# Reshaping a minibinder against a WH1 domain-containing protein

Our starting design was a minibinder of 77 residues, with three helices laid against a WH1 domain-containing protein from Euteleostomi. Its first helix rested on the target's strands and loops, its third met a target helix, and its second spanned both surfaces. All structures and binding effects here were computed, not measured, and may be mistaken.

The target, possibly one domain of the full protein: MSGQPPQRRPTNVGSILLTSQENDALYAYLGKKCTTLSSAVVQVYAGDRNSSWKKRCCGVACLVKDISLRSYFIRVYDLKDGKNLFEQEFYNDFAIRFPRSYFLTFAGDASQMGLNFASEEEAKRFREVANDLLVKRQRKTGLMMILLKVQFNSERQNHKKNKRNPEKSHFKHLDF

The starting binder: MSEEERRRAREEYFLTYARGRLKALFDRYRRDPTEEVLGRLFRRAARILEQARELLSPERAEALKEEVFRKLREVRS

Computed backbone of the complex, before any changes:
């Protein structure tokens, strides 16, 4: 559905499982600077190292374009009050898998994540939109990631600075 | 609404997002300090700090960077 004549007002895509009023509320929760490209009722699961799934919440998953953050997100909203129950940015190397037609998985910021879709048709549409976005996104390791690693590994940083002469290593042994 | 007020609102919106994300990332690493979780922490924090350089004033971006660097040194030990 196209909205406004400045011609590039994005059109929100709601869920067929929601009433018109529920979809309107969802769009209001997103705010003016966010557009959902695909929406679906889901249960959100988090995986652990024991290969088990724990249900975290239920809500409406939106594939959100956020112009303020200049990025795309999976955000899950509580329809009752608009609370953001779960959020995941499409980061570099982000990938999604569908082990089942109704179950999406991905490596989230905190853990492996799963979305259990109430509608297989909306899961299919969500997959198609997400994959289109992911095809267009690739990034290389940047300077900031290197700096963060240096901050974490300051002892190794000092060790590299001292990696010079074997004679210095022998003196360290003598200095005990 | 003035341009200055709009800029401040966008900056506060970003900072709310960034601080919440960073808290979750560091909390995860403290709970599960594996190499995989650490690598994810590096990648996501780097992305957030890159966004900060684009969306915040240089002063605020530097402050956020310093906060993240400090937290990295804290969880290292």
């Amino acid at each position: 559905m196209s909205g406004q004549p400045p011609q590039r007002r994005p059109t929100n895509v709601g869920s067929i499982l929601l009433t018109s009023q529920e979809n309107d509320a969802l769009y209001a929760y997103l705010g003016k600077k966010c557009t959902t490209l695909s929406s679906a009722v889901v249960q959100v699961y988090a995986g652990d190292r024991n290969s088990s799934w724990k249900k975290r919440c239920c809500g409406v998953a939106c594939l959100v374009k956020d112009i303020s953050l200049r990025s795309y997100f999976i955000r899950v909203y509580d329809l009752k009050d608009g609370k953001n129950l779960f959020e995941q940015e499409f980061y570099n190397d982000f990938a999604i898998r569908f082990p089942r037609s109704y179950f999406l998985t991905f490596a989230g910021d905190a853990s492996q994540m799963g979305l259990n879709f109430a509608s297989e048709e909306e899961a299919k549409r969500f997959r198609e939109v997400a994959n289109d976005l992911l095809v267009k996104r690739q990034r290389k390791t940047g300077l900031m990631m290197i700096l963060l690693k240096v901050q974490f590994n300051s002892e190794r940083q000092n060790h590299k600075k001292n990696k010079r002469n074997p004679e210095k290593s022998h003196f360290k042994h003598l200095d005990f | 609404m003035s341009e200055e007020e709009r800029r401040r609102a966008r900056e506060e919106y970003f900072l709310t997002y960034a601080r919440g994300r960073l808290k979750a990332l560091f909390d995860r690493y403290r709970r599960d300090p594996t190499e995989e979780v650490l690598g994810r922490l590096f990648r996501r924090a780097a992305r957030i700090l890159e966004q900060a350089r684009e969306l915040l004033s240089p002063e605020r971006a530097e402050a956020l960077k310093e906060e993240v660097f400090r937290k990295l040194r804290e969880v290292r030990s």

On one side, binder Y13, F14 and Y17 gathered around target L69, while binder R21 and R44 formed salt bridges with an acidic patch made by target E89 and D109. On the other, binder F42, A46, L49, F69 and L72 covered a hydrophobic stripe along the target helix: M144, M145, L148 and F152. Every mutation that follows was in the binder.

## Trial 1: D32Y

With D32Y in place, the binder was predicted to bind about as before. D32, in a loop, had formed a salt bridge with target R49. The tyrosine found no lasting partner, and binder L25 lost its contact with target D109. That bridge apparently contributed little, as is common for charge pairs exposed to water. The starting design stayed.

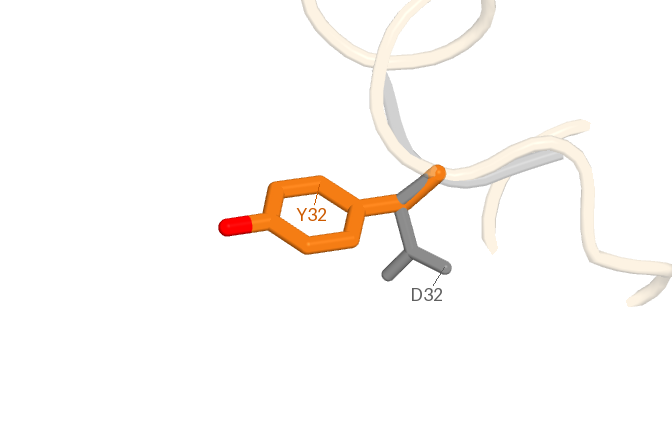
D32Y, with the old binder laid onto the new pose, the old side chain gray and the new one orange; target residues, blue in close-ups, are too distant to appear. Throughout, dashed lines are the polar contacts of just the one model drawn; the description keeps to bonds found in a majority of the models.

## Trial 2: A45K

Against the starting design, A45K was predicted to give a poorer binder. This alanine in helix 2 had only grazed target L148, and with lysine the complex could not be placed reliably. A long, charged side chain probably fitted badly beside the hydrophobic stripe, and the mutation was dropped.

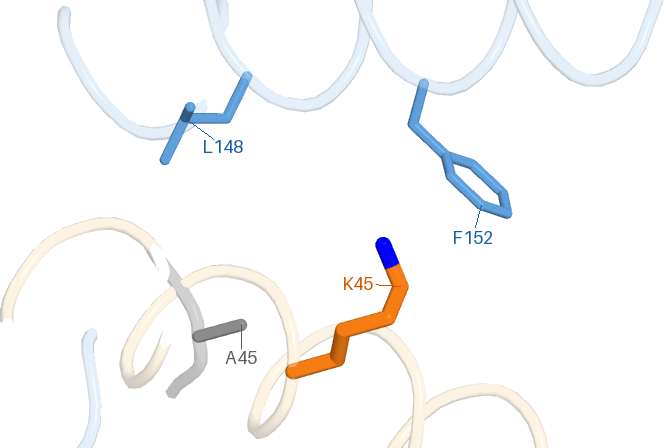
A45K, shown with target L148 and F152.

## Trial 3: Y17V

Once Y17V was introduced, modelled binding became weaker. From helix 1, the tyrosine had done two jobs, lying against target L69 and F73 and hydrogen bonding to target E89. The variant gave no trustworthy pose, but valine has neither the ring's reach nor its hydroxyl, so both jobs plausibly suffered. Tyrosine stayed.

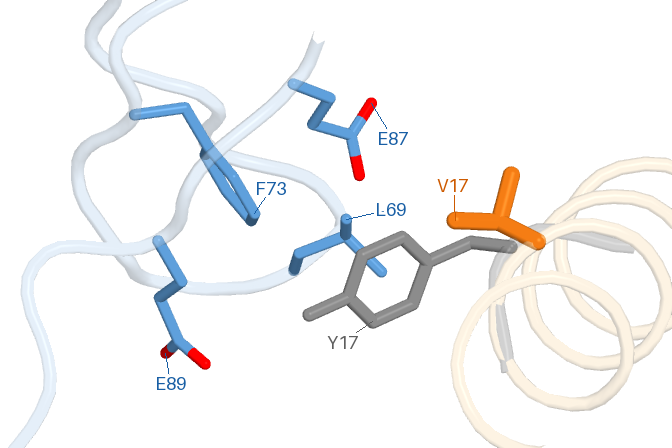
Y17V laid onto the earlier design's pose, with target L69, F73, E87 and E89.

## Trial 4: L25Y

With L25Y, binding was expected to be comparable. Leucine and tyrosine both leaned on target D109 from helix 1. Nearby, binder R44 traded its salt bridge with target E89 for a hydrogen bond to the backbone of target G108. The larger ring seemed to shuffle contacts without adding much, and it was not kept.

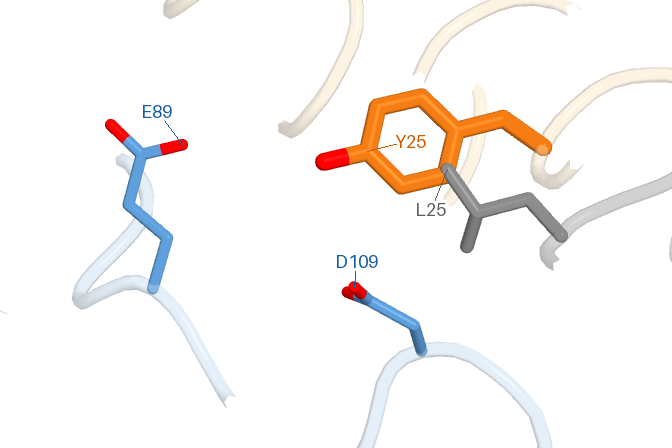
L25Y, shown with target E89 and D109.

## Trial 5: Q51K

For predicted binding, Q51K was highly beneficial. The glutamine in helix 2 had hydrogen bonded to the backbone of target L69. Lysine preserved that bond and added a salt bridge to target E89.

The neighbours also rearranged. Binder R44 gave up its bridge to E89 for one to target D93 and bonded to the backbone of target A107, while binder R31 replaced R28 at the backbone of target A110. Reaching E89 from position 51 may have driven the gain, though these shifts could have shared in it. This became the best design so far.

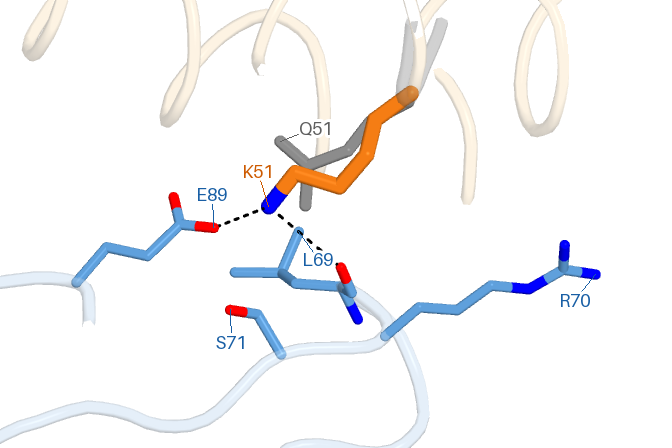
Q51K, shown with target L69, R70, S71 and E89.

## Trial 6: R40E

Carrying R40E, the binder was predicted to bind far less readily. R40, in helix 2, had been resting against target A107, and the glutamate variant had no dependable pose. Consider the neighbourhood: target D93 and D109 were close by, so another negative charge was probably repelled. The mutation was discarded.

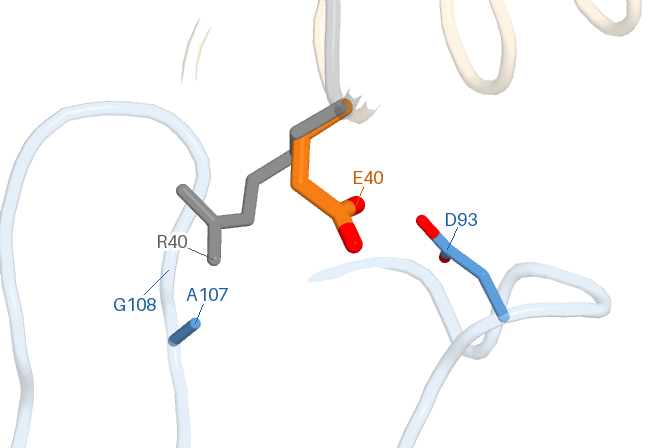
R40E laid onto the earlier design's pose, with target D93, A107 and G108.

## Trial 7: E35K and R47E

Against the best design so far, E35K with R47E was predicted to make a better binder. Both lay in helix 2, where position 35 held no stable contact before or after. R47 had simply touched target Y91. Glutamate kept that contact, reached target N92 and T141, and hydrogen bonded to both the side chain and backbone of N92.

Binder A46 and E50 also settled against T141, although R44 lost its bridge to target D93 and K51 now sat near the positive target R139. The new bonds made position 47 the likelier contributor, but neither mutation was tested alone. Both were carried forward.

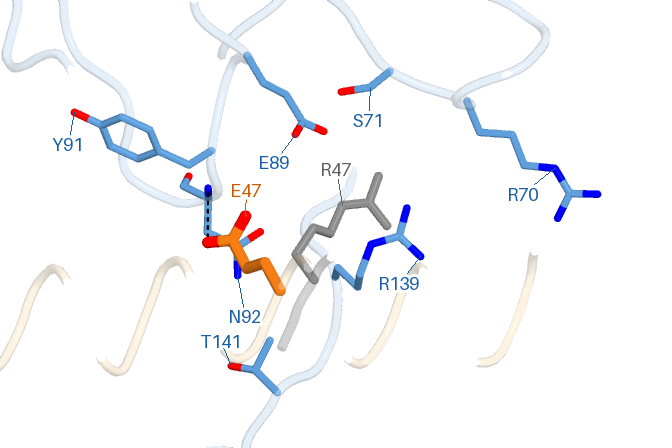
R47E, with target residues including Y91, N92, R139 and T141.

## Trial 8: L49I

Once L49I was introduced, computed binding was neither tighter nor weaker. Either isomer covered target M144 from helix 2, suggesting that this hydrophobic contact tolerated a change in branching. A new hydrogen bond from the backbone of binder R31 to target R49 brought no evident advantage, and leucine remained.

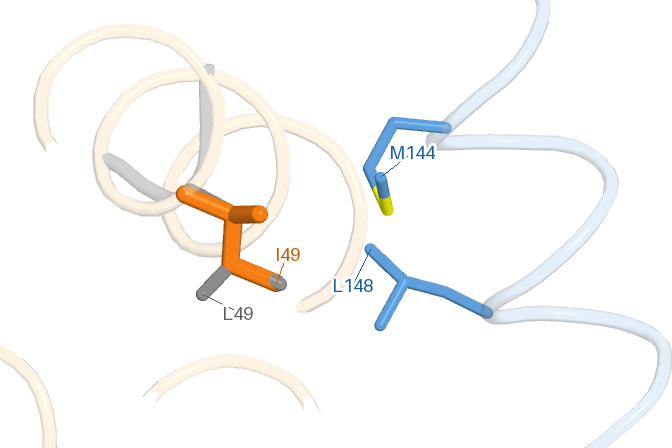
L49I, shown with target M144 and L148.

## Trial 9: K51M

With K51M, binding was expected to be better. Lysine had offered a hydrogen bond to the backbone of target L69 and a salt bridge to E89, but it also held its charge near target R139. Methionine surrendered both polar interactions and nestled against E89 and R139, while binder R76 regained a bond to the backbone of target Q151.

How could lysine beat glutamine and then lose to methionine? One reading is that both replacements reached E89, but only methionine did so without repelling R139. M51 joined the best design so far.

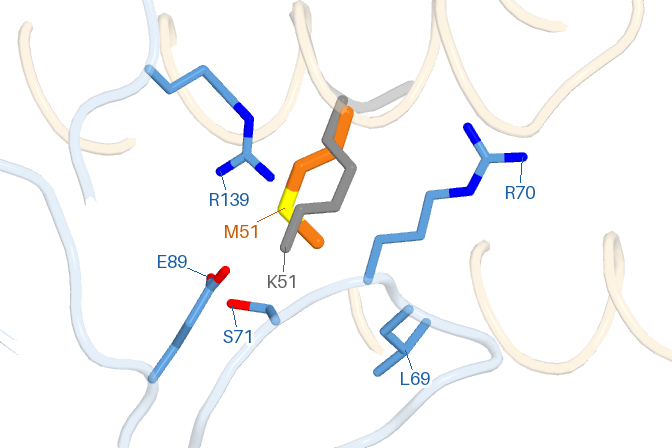
K51M, shown with target L69, R70, S71, E89 and R139.

## Trial 10: L55I and R76I

For modelled binding, L55I together with R76I was of little consequence. In helix 2, I55 kept target L69 but let go of R70. In helix 3, I76 kept target F152 but lost E155 and the backbone bond to Q151. Binder R10 gained contacts with target S68, while some packing elsewhere disappeared. The changes may have offset one another, or these edge contacts may have mattered little. Neither mutation was retained.

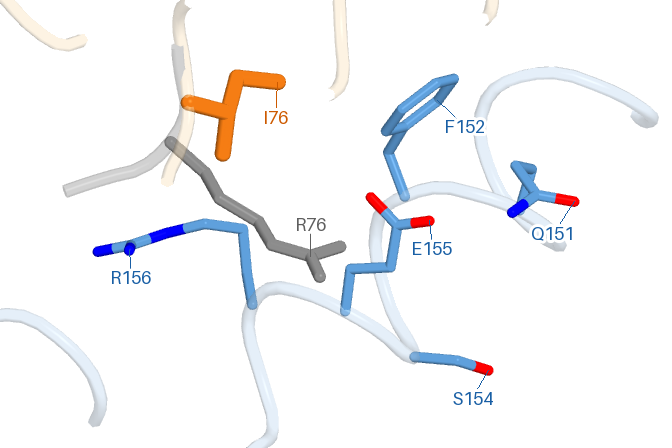
R76I, shown with target Q151, F152, S154, E155 and R156.

## Trial 11: R40H

Given R40H, the binder was predicted to bind more readily. By now the arginine only brushed target Y91 and A107. Histidine sat against Y91 and hydrogen bonded to target D109, and binder E47 gained a hydrogen bond to target N92. A compact ring able to donate a hydrogen bond seemed to suit this acidic spot, which would also fit glutamate's poor showing. H40 was carried forward.

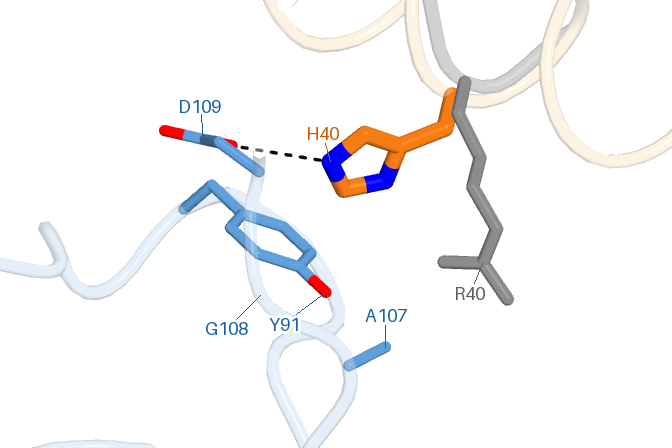
R40H, shown with target Y91, A107, G108 and D109.

## Trial 12: E47D and L72I

Against the best design so far, E47D with L72I was predicted to leave a far poorer binder. Aspartate, one carbon shorter, kept the backbone bond to target N92 but lost the side-chain bond and the packing with target Y91 and T141. It gained a salt bridge to target R139, yet also approached the negative E89.

In helix 3, I72 exchanged target L148 for F152 while keeping Q151. Binder Y17 also lost its hydrogen bond to target E89. A misplaced carboxylate was a plausible cause, but the two mutations could not be separated, and both were dropped.

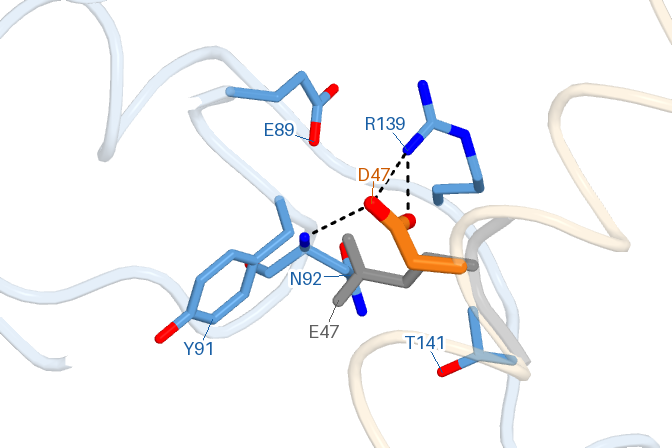
E47D, shown with target E89, Y91, N92, R139 and T141.

## Trial 13: E47M

Once E47M was introduced, predicted binding became much weaker. No reliable pose emerged, so we could reason only from what had been removed. Methionine offered similar length but could not reproduce glutamate's hydrogen bonds to target N92. Taken with arginine and aspartate, this suggested that position 47 needed both glutamate's reach and its polar tip. E47 stayed.

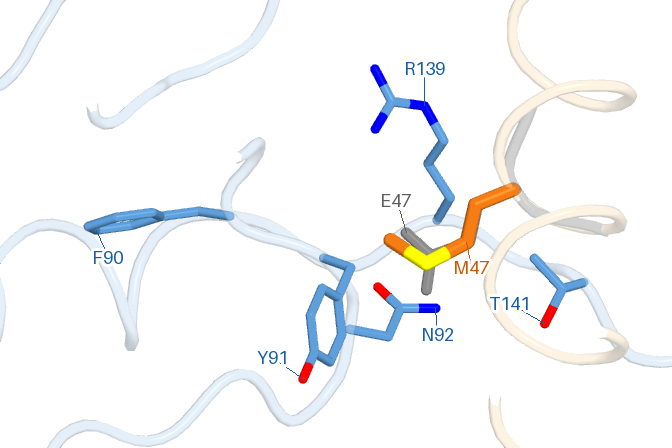
E47M laid onto the earlier design's pose, with target F90, Y91, N92, R139 and T141.

## Trial 14: Y13W

With Y13W, binding was expected to be far poorer. This tyrosine in helix 1 had hydrogen bonded to target D66 and fitted against D66, S68 and L69. Tryptophan retained only L69, and binder F69 lost touch with target L147. The site apparently depended on tyrosine's shape and hydroxyl, which a larger ring could not supply. Y13 was kept.

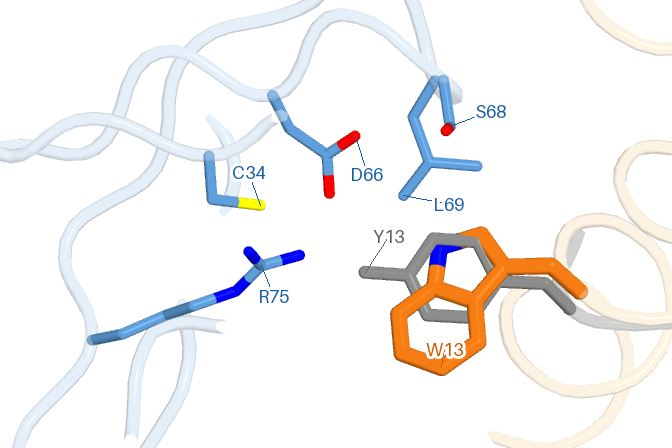
Y13W, shown with target C34, D66, S68, L69 and R75.

## Trial 15: E50W

For computed binding, E50W made little difference. Both side chains lay against target R139 and T141 from helix 2. Binder E54 gained a salt bridge to target R70, while binder E47 lost a hydrogen bond to target N92 and its contact with T141. Gains and losses may have balanced, and glutamate remained.

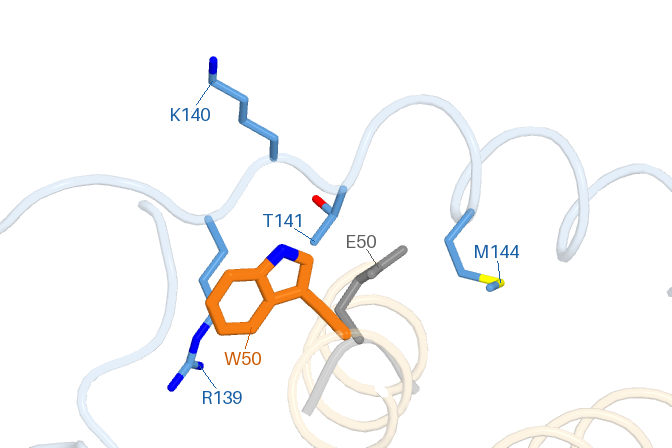
E50W, shown with target R139, K140, T141 and M144.

## Trial 16: A46K

Bearing A46K, the binder was predicted to bind much less readily. The alanine in helix 2 had been tucked against target T141, M144 and M145. Lysine made no persistent contact, and the whole binder adopted a different pose. There was probably no room for a long, charged residue in so snug a spot, and the mutation was rejected.

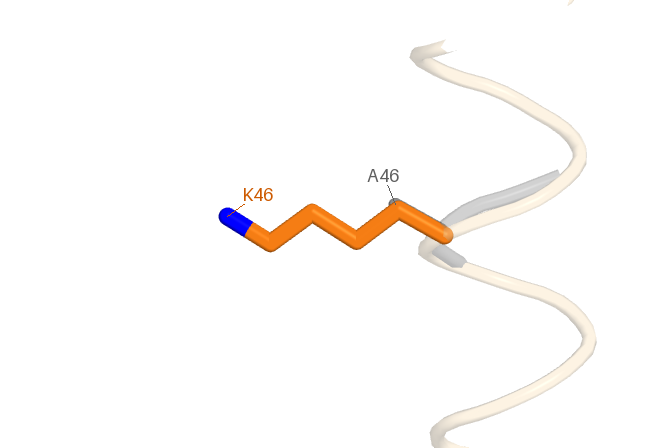
A46K, with the old binder laid onto the new pose and no target residue near enough to draw.

## The final design and what the target favored

The best design overall came from trial 11 and carried E35K, R40H, R47E and Q51M. It was predicted to bind far better than the start, with a confidently modelled interface.

Its sequence: MSEEERRRAREEYFLTYARGRLKALFDRYRRDPTKEVLGHLFRRAAEILEMARELLSPERAEALKEEVFRKLREVRS

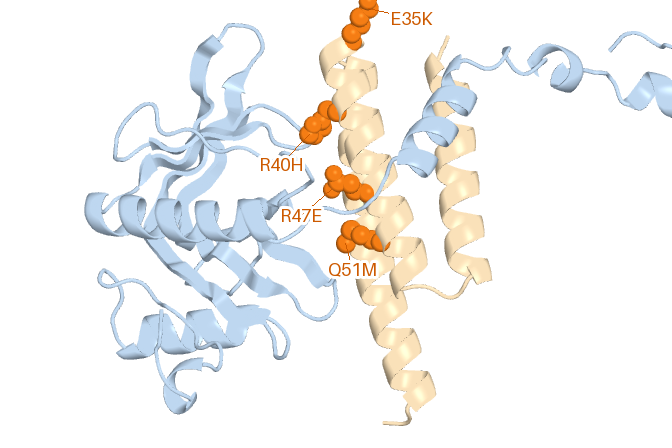
The whole final complex, with the target pale blue, the binder pale orange and side chains that differ from the start as orange spheres.

So what should we take away? Around target L69, the predictions favored tyrosines at binder positions 13 and 17, each combining ring packing with a hydrogen bond to an acidic residue. At target D109 they favored histidine at position 40, alongside binder R21 and R44, which were never mutated. They also preferred glutamate at 47 to reach target N92, and neutral, flexible methionine at 51 between target E89 and R139.

Along the target helix, the favored design kept a hydrophobic face: small alanines at 45 and 46, leucine at 49 (where isoleucine did about as well), and F42, F69 and L72, whose individual contributions went untested. The predictions argued against lysine beside that stripe, negative charge at 40, replacing either anchoring tyrosine, and shortening E47 or removing its polar tip.